A phenylalanine, lying in a strand beside an isoleucine, made a greasy patch in an otherwise largely polar site on the 5-fold beta-flower protein of Clostridium thermarum. The binder was an antibody Fv. All structures and outcomes here were computed, and none was confirmed by experiment.

Target, possibly a single domain of the protein: MEQIYDGNERKCGYMKNNIIYDKHGRKKGFIHDNVIFDKHCNPIAYVEDNMLFDMHGCPLGFIHGWEIYDMEGKRVGKVNSSWAGLLAAAGLIYLLGGFGGYGYRYGYGYGYGYGYGYNPFFGGYFW

Starting Fv: VH: QVQLQQSGAELARPGASVKLSCKASGYSITLSIFSWVKQRTGQGLEWIGENYVFIGETYHNEKFRGKATLTADKSSSTAYVQLSSLTSEDSAVYFCARESLDDDDYYWGQGTLVTVSA VL: DVLMTQTPLSLPVSLGDQASISCRSSQSPLDFDLAGLFEWYLQKPGQSPKLLIYKLSNRYSGVPDRFSGSGSGTDFTLKISRVEAEDLGVYYCFQSFDTHYTFGGGTKLEIK

This is the structural model for those sequences.
């Protein structure tokens, strides 16, 4: 079992048996083969070369040591001892909207900076 | 609500193996976690292990490593425990229980009696 | 392994009494927020166990509000404010905050 901490070193959840739990013990998702899944078995993020990506290949952040950073270099989480725990922490932090400052307005990474002329919501950039 | 239906009572000789089933009715077990629990007559409950079907991983009480093997068949919506090298100490009722990633329902099967006698 | 010591082993009551069942773990959870990996079960004669309380103090669906769970550190308590005939049976505490999950030894709630 691995305790998950946020960027302020506060306990925000845990991993047990590759299952991601929030601080209230609610199942949020799971880890399998460097892929992070939600509780409906949908892949939501993956890790390659210590970089975290959403399933569209957009960078979310990166891993250094036992710590997790957003793309602005702010620490957003940490664990103490395991790679699976790091992936679970990344997954939990992503699900909680903790990868801030990266173009997304609705918590899961689809925002107004996605592609030229693309508007997934009410406000367009160019279209 | 989902029901869990366990297989019928087993009579076995020492040294044999038995395979107990726990069938979920009316849903896929892909998101399920199945637990197995032993209860010897007139005694308390003992956790055997659990099977995380969606990742294909099992975790055991160390006492049951090599004794109990947990499997599942998604196509038949059935979880299994196989008990090997049976002794009289394996005579008990065996319960399955199910929880899921995506709901808060927690179900128990009715139990399967295993009797091991010469 | 975490040992769960449950007391009393037998609790004779009259209907309408308050009942209190204690469980003590040999190790503290990593964090009291993880005490939600602590449950209470009731097993009636000839039946499978049924979940009563999960995450230390939350009643499972359909469990009457006369049941309450509490605890801190290594000490956990189940209380029944007014015992009814349907509450009779054996109560088990259960921990899953360690890698080897364990039940308490059971407390039989029975009529005086």
């Amino acid at each position: 079992m691995e305790q998950i901490y946020d960027g302020n070193e506060r306990k925000c959840g845990y991993m047990k048996n590759n299952i991601i739990y929030d601080k209230h013990g609610r199942k949020k998702g799971f880890i399998h083969d460097n892929v992070i899944f939600d509780k409906h078995c949908n892949p939501i993020a993956y890790v390659e070369d210590n970089m975290l990506f959403d399933m569209h290949g957009c960078p979310l952040g990166f891993i250094h040591g036992w710590e997790i950073y957003d793309m602005e270099g702010k620490r957003v989480g940490k664990v103490n001892s395991s790679w699976a725990g790091l992936l679970a922490a990344a997954g939990l932090i992503y699900l909680l909207g903790g990868f801030g400052g990266y173009g997304y307005r609705y918590g899961y990474g689809y925002g107004y900076g996605y592609g030229y002329g693309y508007n997934p919501f009410f406000g367009g950039y160019f279209w | 609500q989902v029901q869990l239906q366990q297989s019928g009572a087993e009579l076995a000789r020492p040294g044999a193996s038995v395979k107990l089933s726990c069938k979920a009715s009316g849903y896929s077990i892909t998101l399920s976690i199945f637990s197995w629990v032993k209860q010897r007559t007139g005694q308390g409950l003992e956790w055997i292990g659990e099977n995380y079907v969606f990742i294909g991983e099992t975790y055991h009480n160390e006492k049951f490593r090599g004794k109990a093997t947990l499997t599942a068949d998604k196509s038949s919506s059935t979880a299994y425990v196989q008990l090997s090298s049976l002794t009289s100490e394996d005579s008990a009722v065996y319960f399955c229980a199910r929880e899921s990633l995506d709901d808060d329902d927690y179900y128990w099967g009715q139990g399967t009696l295993v009797t091991v006698s010469a | 392994d975490v040992l769960m010591t449950q007391t009393p082993l037998s609790l004779p009551v009259s209907l309408g009494d308050q009942a209190s069942i204690s469980c003590r773990s040999s190790q503290s959870p990593l964090d009291f927020d993880l005490a939600g990996l602590f449950e209470w079960y009731l097993q009636k004669p000839g039946q499978s166990p049924k979940l009563l309380i999960y995450k230390l103090s939350n009643r499972y669906s359909g469990v009457p509000d006369r049941f309450s769970g509490s605890g801190s550190g290594t000490d956990f308590t189940l209380k029944i404010s007014r015992v009814e005939a349907e509450d009779l049976g054996v109560y088990y505490c259960f921990q899953s905050f360690d890698t080897h999950y364990t039940f308490g030894g059971g407390t039989k709630l029975e009529i005086k």

Binder residues are marked HC (heavy chain) or LC (light chain), and unmarked residues belong to the target. Numbering is sequential along each chain. At the start, CDR-H2 and CDR-H3 covered the target's I19 and F30, polar side chains gathered around N17, and HC E99 formed a salt bridge with K27.

Once HC L101D and LC S96A were made, the binder was predicted to grip far more loosely than the parent sequence. HC L101, in CDR-H3, had rested against I19, K27, F30 and K39, while LC S96, in CDR-L3, had a backbone hydrogen bond with K16. The mutant could not be placed reliably. Burying a carboxylate against I19 and F30 was a plausible cost, though the two mutations were not separated.

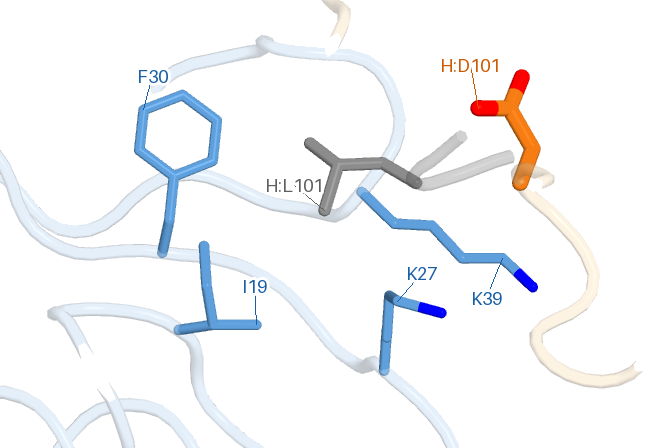
HC L101D laid onto the parent's pose near target I19, K27, F30 and K39, with the old side chain gray, the new one orange and target residues blue. Each close-up shows one of several predicted models, with close polar atoms joined by dashes; the text follows the consensus of the predictions, so the two can differ.

The HC F54L and LC Y101F mutant looked like a large step backward in predicted binding. HC F54, in CDR-H2, had covered I19 and F30, and LC Y101, in CDR-L3, had hydrogen-bonded to K16 and N17. No dependable pose emerged. Either the reshaped hydrophobic contact or the missing tyrosine hydroxyl could have been responsible.

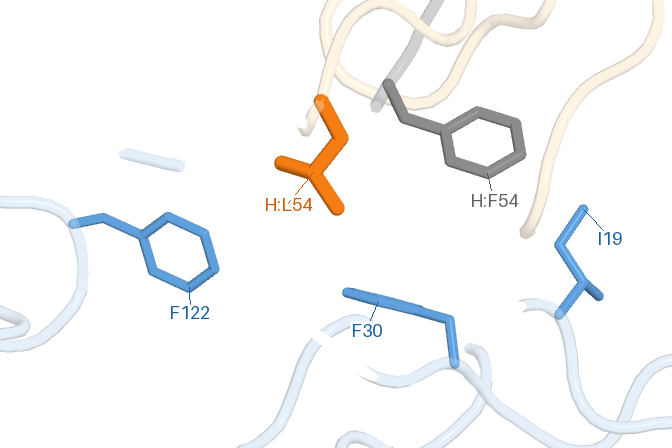
HC F54L with target I19, F30 and F122.

According to the model, HC Y52L with LC D31V likely enhanced binding. In CDR-H2, leucine gave up the tyrosine's hydrogen bond to N17 but still touched N17 and I19, and HC I33 gained contact with I19. In CDR-L1, an aspartate that had only grazed Q3 and K11 became a valine lying against M1. Better nonpolar contact may have outweighed the lost bond. Both mutations entered the parent sequence, sharing the credit.

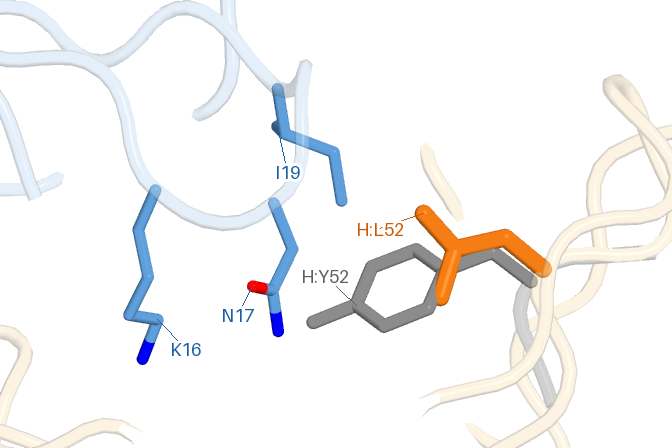
HC Y52L with target K16, N17 and I19.

For the HC F54L and HC I55K mutant, binding was expected to fall sharply relative to the parent sequence. These CDR-H2 neighbors had both touched F30, with HC I55 also reaching N18 and H32. The binding mode became uncertain, perhaps because lysine brought a charge onto that patch, although HC F54L confounded the comparison.

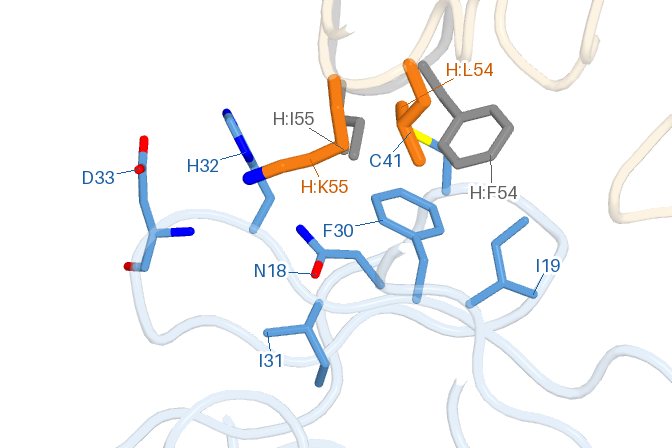
HC I55K and HC F54L laid onto the parent's pose, with target residues including N18, I19, F30 and H32.

Introducing HC F54L with HC Y59Q greatly lowered predicted binding. The mutations removed the CDR-H2 rings that had lain against I19 and F30 and against N17, respectively, and no trustworthy pose remained. HC F54L was now suspect, but it had always come with another mutation.

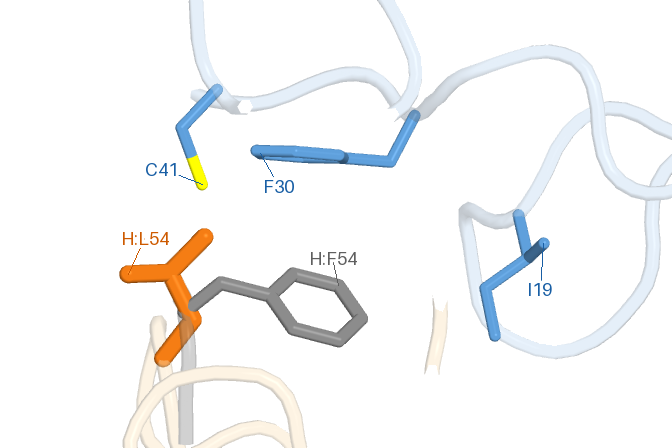
HC F54L with target I19, F30 and C41.

With HC Y59W and LC G36R, the modelled grip was looser than that of the parent sequence. Tryptophan still lay against N17. In CDR-L1, glycine had brushed Y14 and G25, whereas arginine found no lasting partner. Retaining an aromatic contact was not enough in this pair, and the contacts did not reveal which mutation was costly.

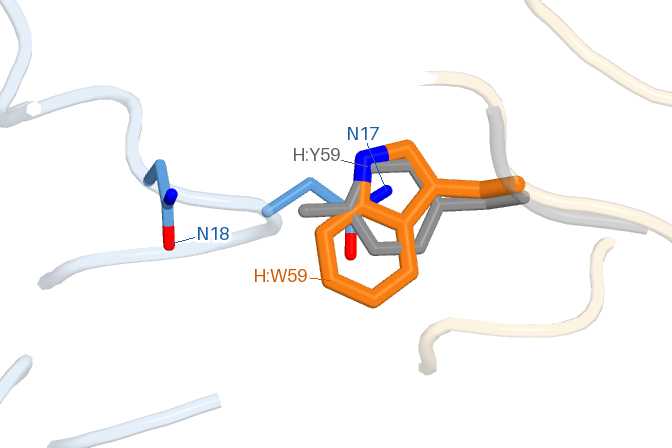
HC Y59W with target N17 and N18.

The HC L101Q and LC D33Y mutant came out as a major setback in the prediction. It lost the leucine that spanned I19, K27, F30 and K39, along with a CDR-L1 aspartate at the fringe of K11 and K23, and could not be docked with confidence. A polar side chain at HC 101 may again have suited the patch poorly, but the aspartate's removal could also have mattered.

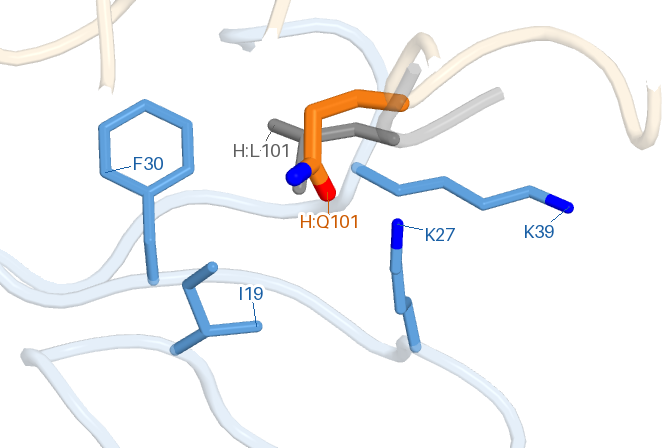
HC L101Q with target I19, K27, F30 and K39.

The model indicated that HC Y59S alone likely diminished binding. Serine did not maintain the tyrosine's contact with N17. HC L52 also left I19, and HC L101 left K27 and K39. New hydrogen bonds, from the HC S100 backbone to K27 and from LC K55 to the G25 backbone, did not compensate. The tyrosine apparently helped seat the surrounding loops.

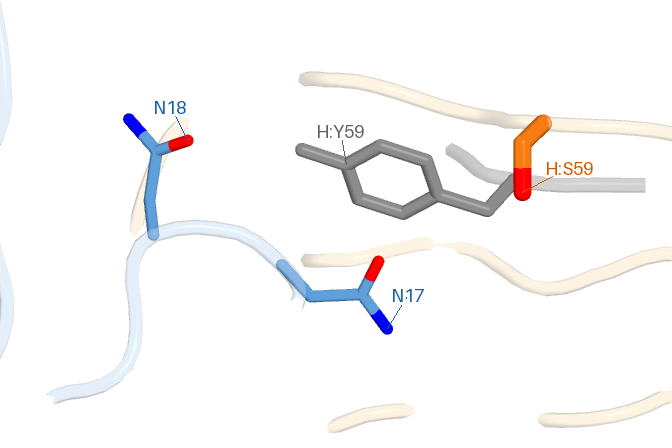
HC Y59S with target N17 and N18.

With LC F32T, binding was expected to stay about level with the parent sequence. This CDR-L1 phenylalanine had leaned on K11, while threonine only skimmed Q3 and K11. The ring's contact therefore seemed to contribute little.

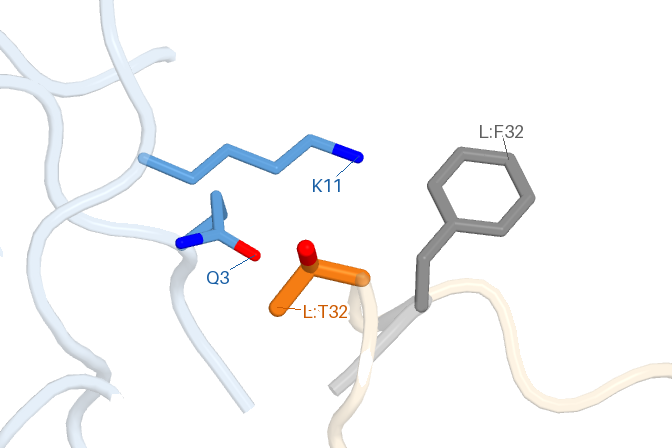
LC F32T with target Q3 and K11.

Introducing LC F32Y left predicted binding essentially intact. Tyrosine likewise traded the firmer K11 contact for a light touch on Q3 and K11, and its hydroxyl gained no bond. The position appeared tolerant, and the parent sequence kept phenylalanine.

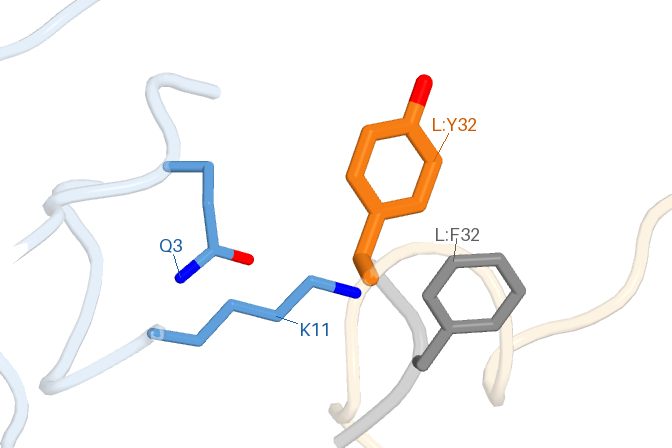
LC F32Y with target Q3 and K11.

Once HC Y59M and LC G36Y were made, the computed hold on the target weakened. Methionine scarcely reached N17, and the new tyrosine lost the glycine's faint contacts with Y14 and G25. CDR-L1 gained contacts with E2 and G13 and a salt bridge from LC D33 to K11. However, HC I33 and HC L52 lost I19, and HC L101 lost K27. As with HC Y59S, gains elsewhere seemed a poor exchange for coverage of I19.

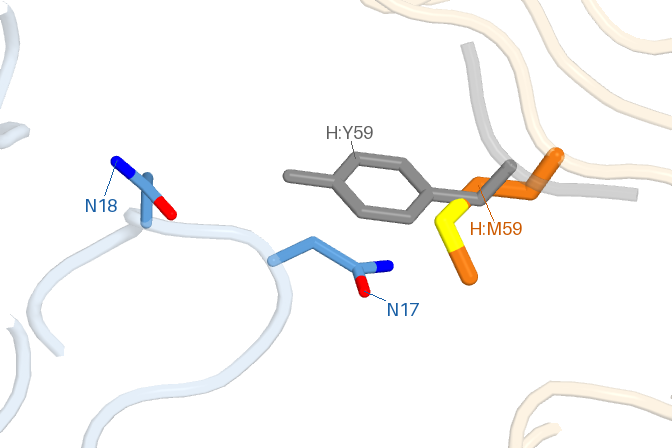
HC Y59M with target N17 and N18.

The HC E50S and HC S100Y mutant looked like a step backward in the model. Serine dropped the CDR-H2 glutamate's hydrogen bond to N17, probably because it was too short. In CDR-H3, tyrosine touched K27 as faintly as serine had. HC D102 picked up K39, but HC I33 lost I19. The missing N17 bond was a plausible cause, though it was not tested alone.

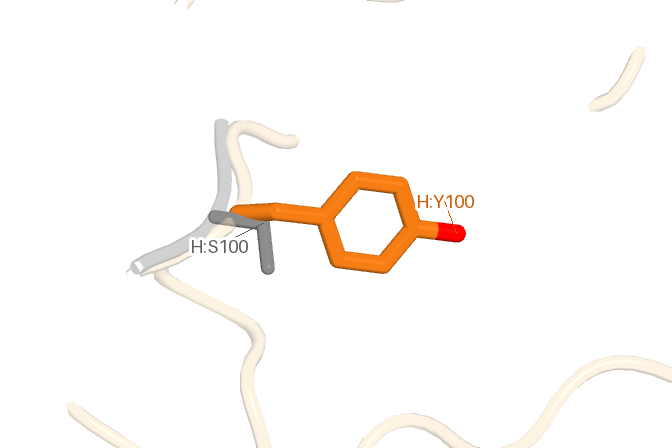
HC S100Y, with no target residue close enough to be drawn.

By the model's account, HC F54V likely strengthened binding. Where phenylalanine had covered I19 and F30, valine met F30 and C41. HC Y59 gained a hydrogen bond to the N17 backbone, although HC L101 lost K27. An aromatic ring was thus unnecessary here, and the compact, β-branched side chain may have let CDR-H2 settle more favorably. The mutation was carried into the parent sequence.

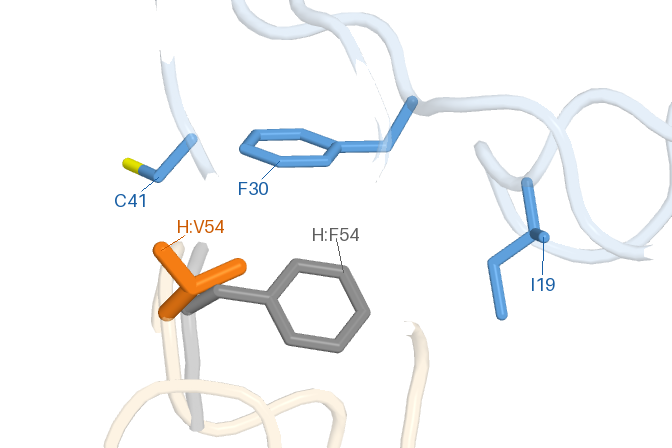
HC F54V with target I19, F30 and C41.

For HC D102E with LC T99D, binding was expected to decrease relative to the updated parent sequence. Both positions, in CDR-H3 and CDR-L3 respectively, had made only glancing contacts. The longer glutamate now hydrogen-bonded to H40, the new aspartate bonded to the M1 backbone, and HC L101 regained K27. These gains did not explain the outcome.

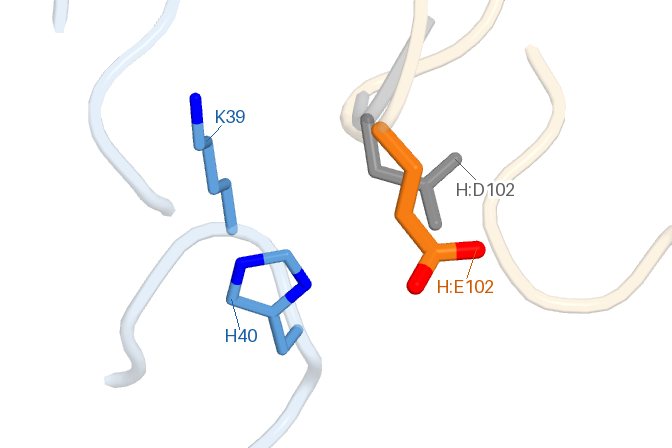
HC D102E with target K39 and H40.

Introducing LC D33L cut predicted binding severely. The aspartate had hardly touched K23, yet its replacement left no credible pose. Direct contacts could not account for this. The charge may have complemented the lysine-rich surface or supported the shape of CDR-L1, and either role would also fit the earlier mutant containing LC D33Y.

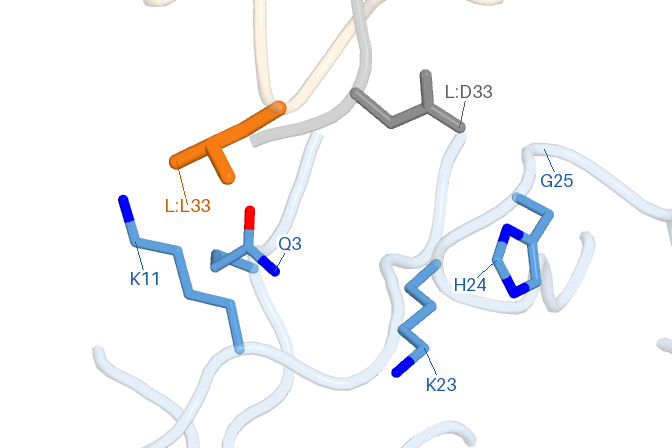
LC D33L with target Q3, K11, K23, H24 and G25.

Once HC I55R was made, the binder was predicted to grip far more loosely than the parent sequence. Isoleucine had nestled among N18, F30 and H32, and with arginine the model found no reliable arrangement. Together with the HC I55K mutant, this suggested that a long, positively charged side chain fitted poorly there.

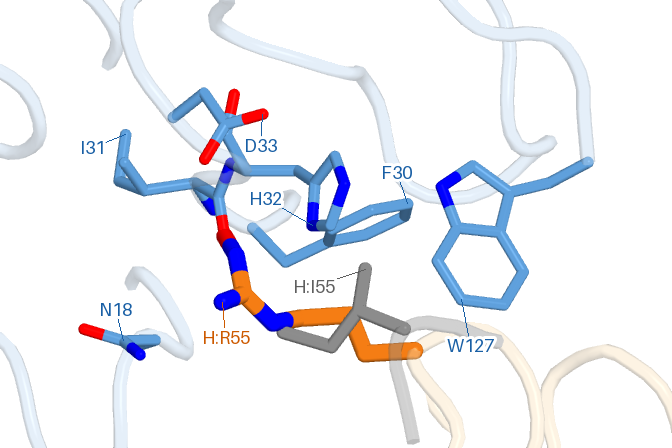
HC I55R with target residues including N18, F30, I31 and H32.

The best design carried HC Y52L, HC F54V and LC D31V. It was predicted to bind better than the starting Fv, with a confidently modelled interface.

Final Fv: VH: QVQLQQSGAELARPGASVKLSCKASGYSITLSIFSWVKQRTGQGLEWIGENLVVIGETYHNEKFRGKATLTADKSSSTAYVQLSSLTSEDSAVYFCARESLDDDDYYWGQGTLVTVSA VL: DVLMTQTPLSLPVSLGDQASISCRSSQSPLVFDLAGLFEWYLQKPGQSPKLLIYKLSNRYSGVPDRFSGSGSGTDFTLKISRVEAEDLGVYYCFQSFDTHYTFGGGTKLEIK

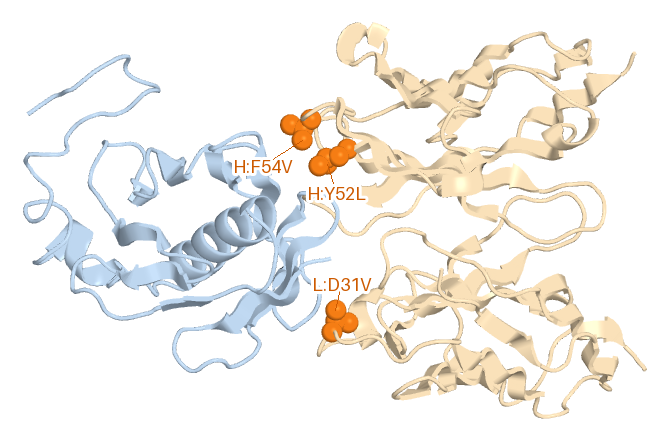
The final complex, with the target pale blue, the binder pale orange and side chains that differ from the start as orange spheres.

Overall, the predictions favored aliphatic side chains over the target's I19 and F30, supplied by HC I33, L52, V54, I55 and L101. Around that core they favored polar partners: HC E50, HC Y59 and LC Y101 at N17, LC S96 at K16, and HC E99 at K27. No mutant that replaced HC Y59 matched its parent. CDR-L1 did well with valine against M1 and tolerated threonine or tyrosine at LC 32, but was best left with aspartate at LC 33.

The clearest things to avoid were a long positive side chain at HC 55, serine at HC 59 and leucine at LC 33. Leucine at HC 54, polar residues at HC 101 and bulky residues at LC 36 also fared poorly, though only in paired mutations. Extra hydrogen bonds at the rim did not by themselves improve predicted binding.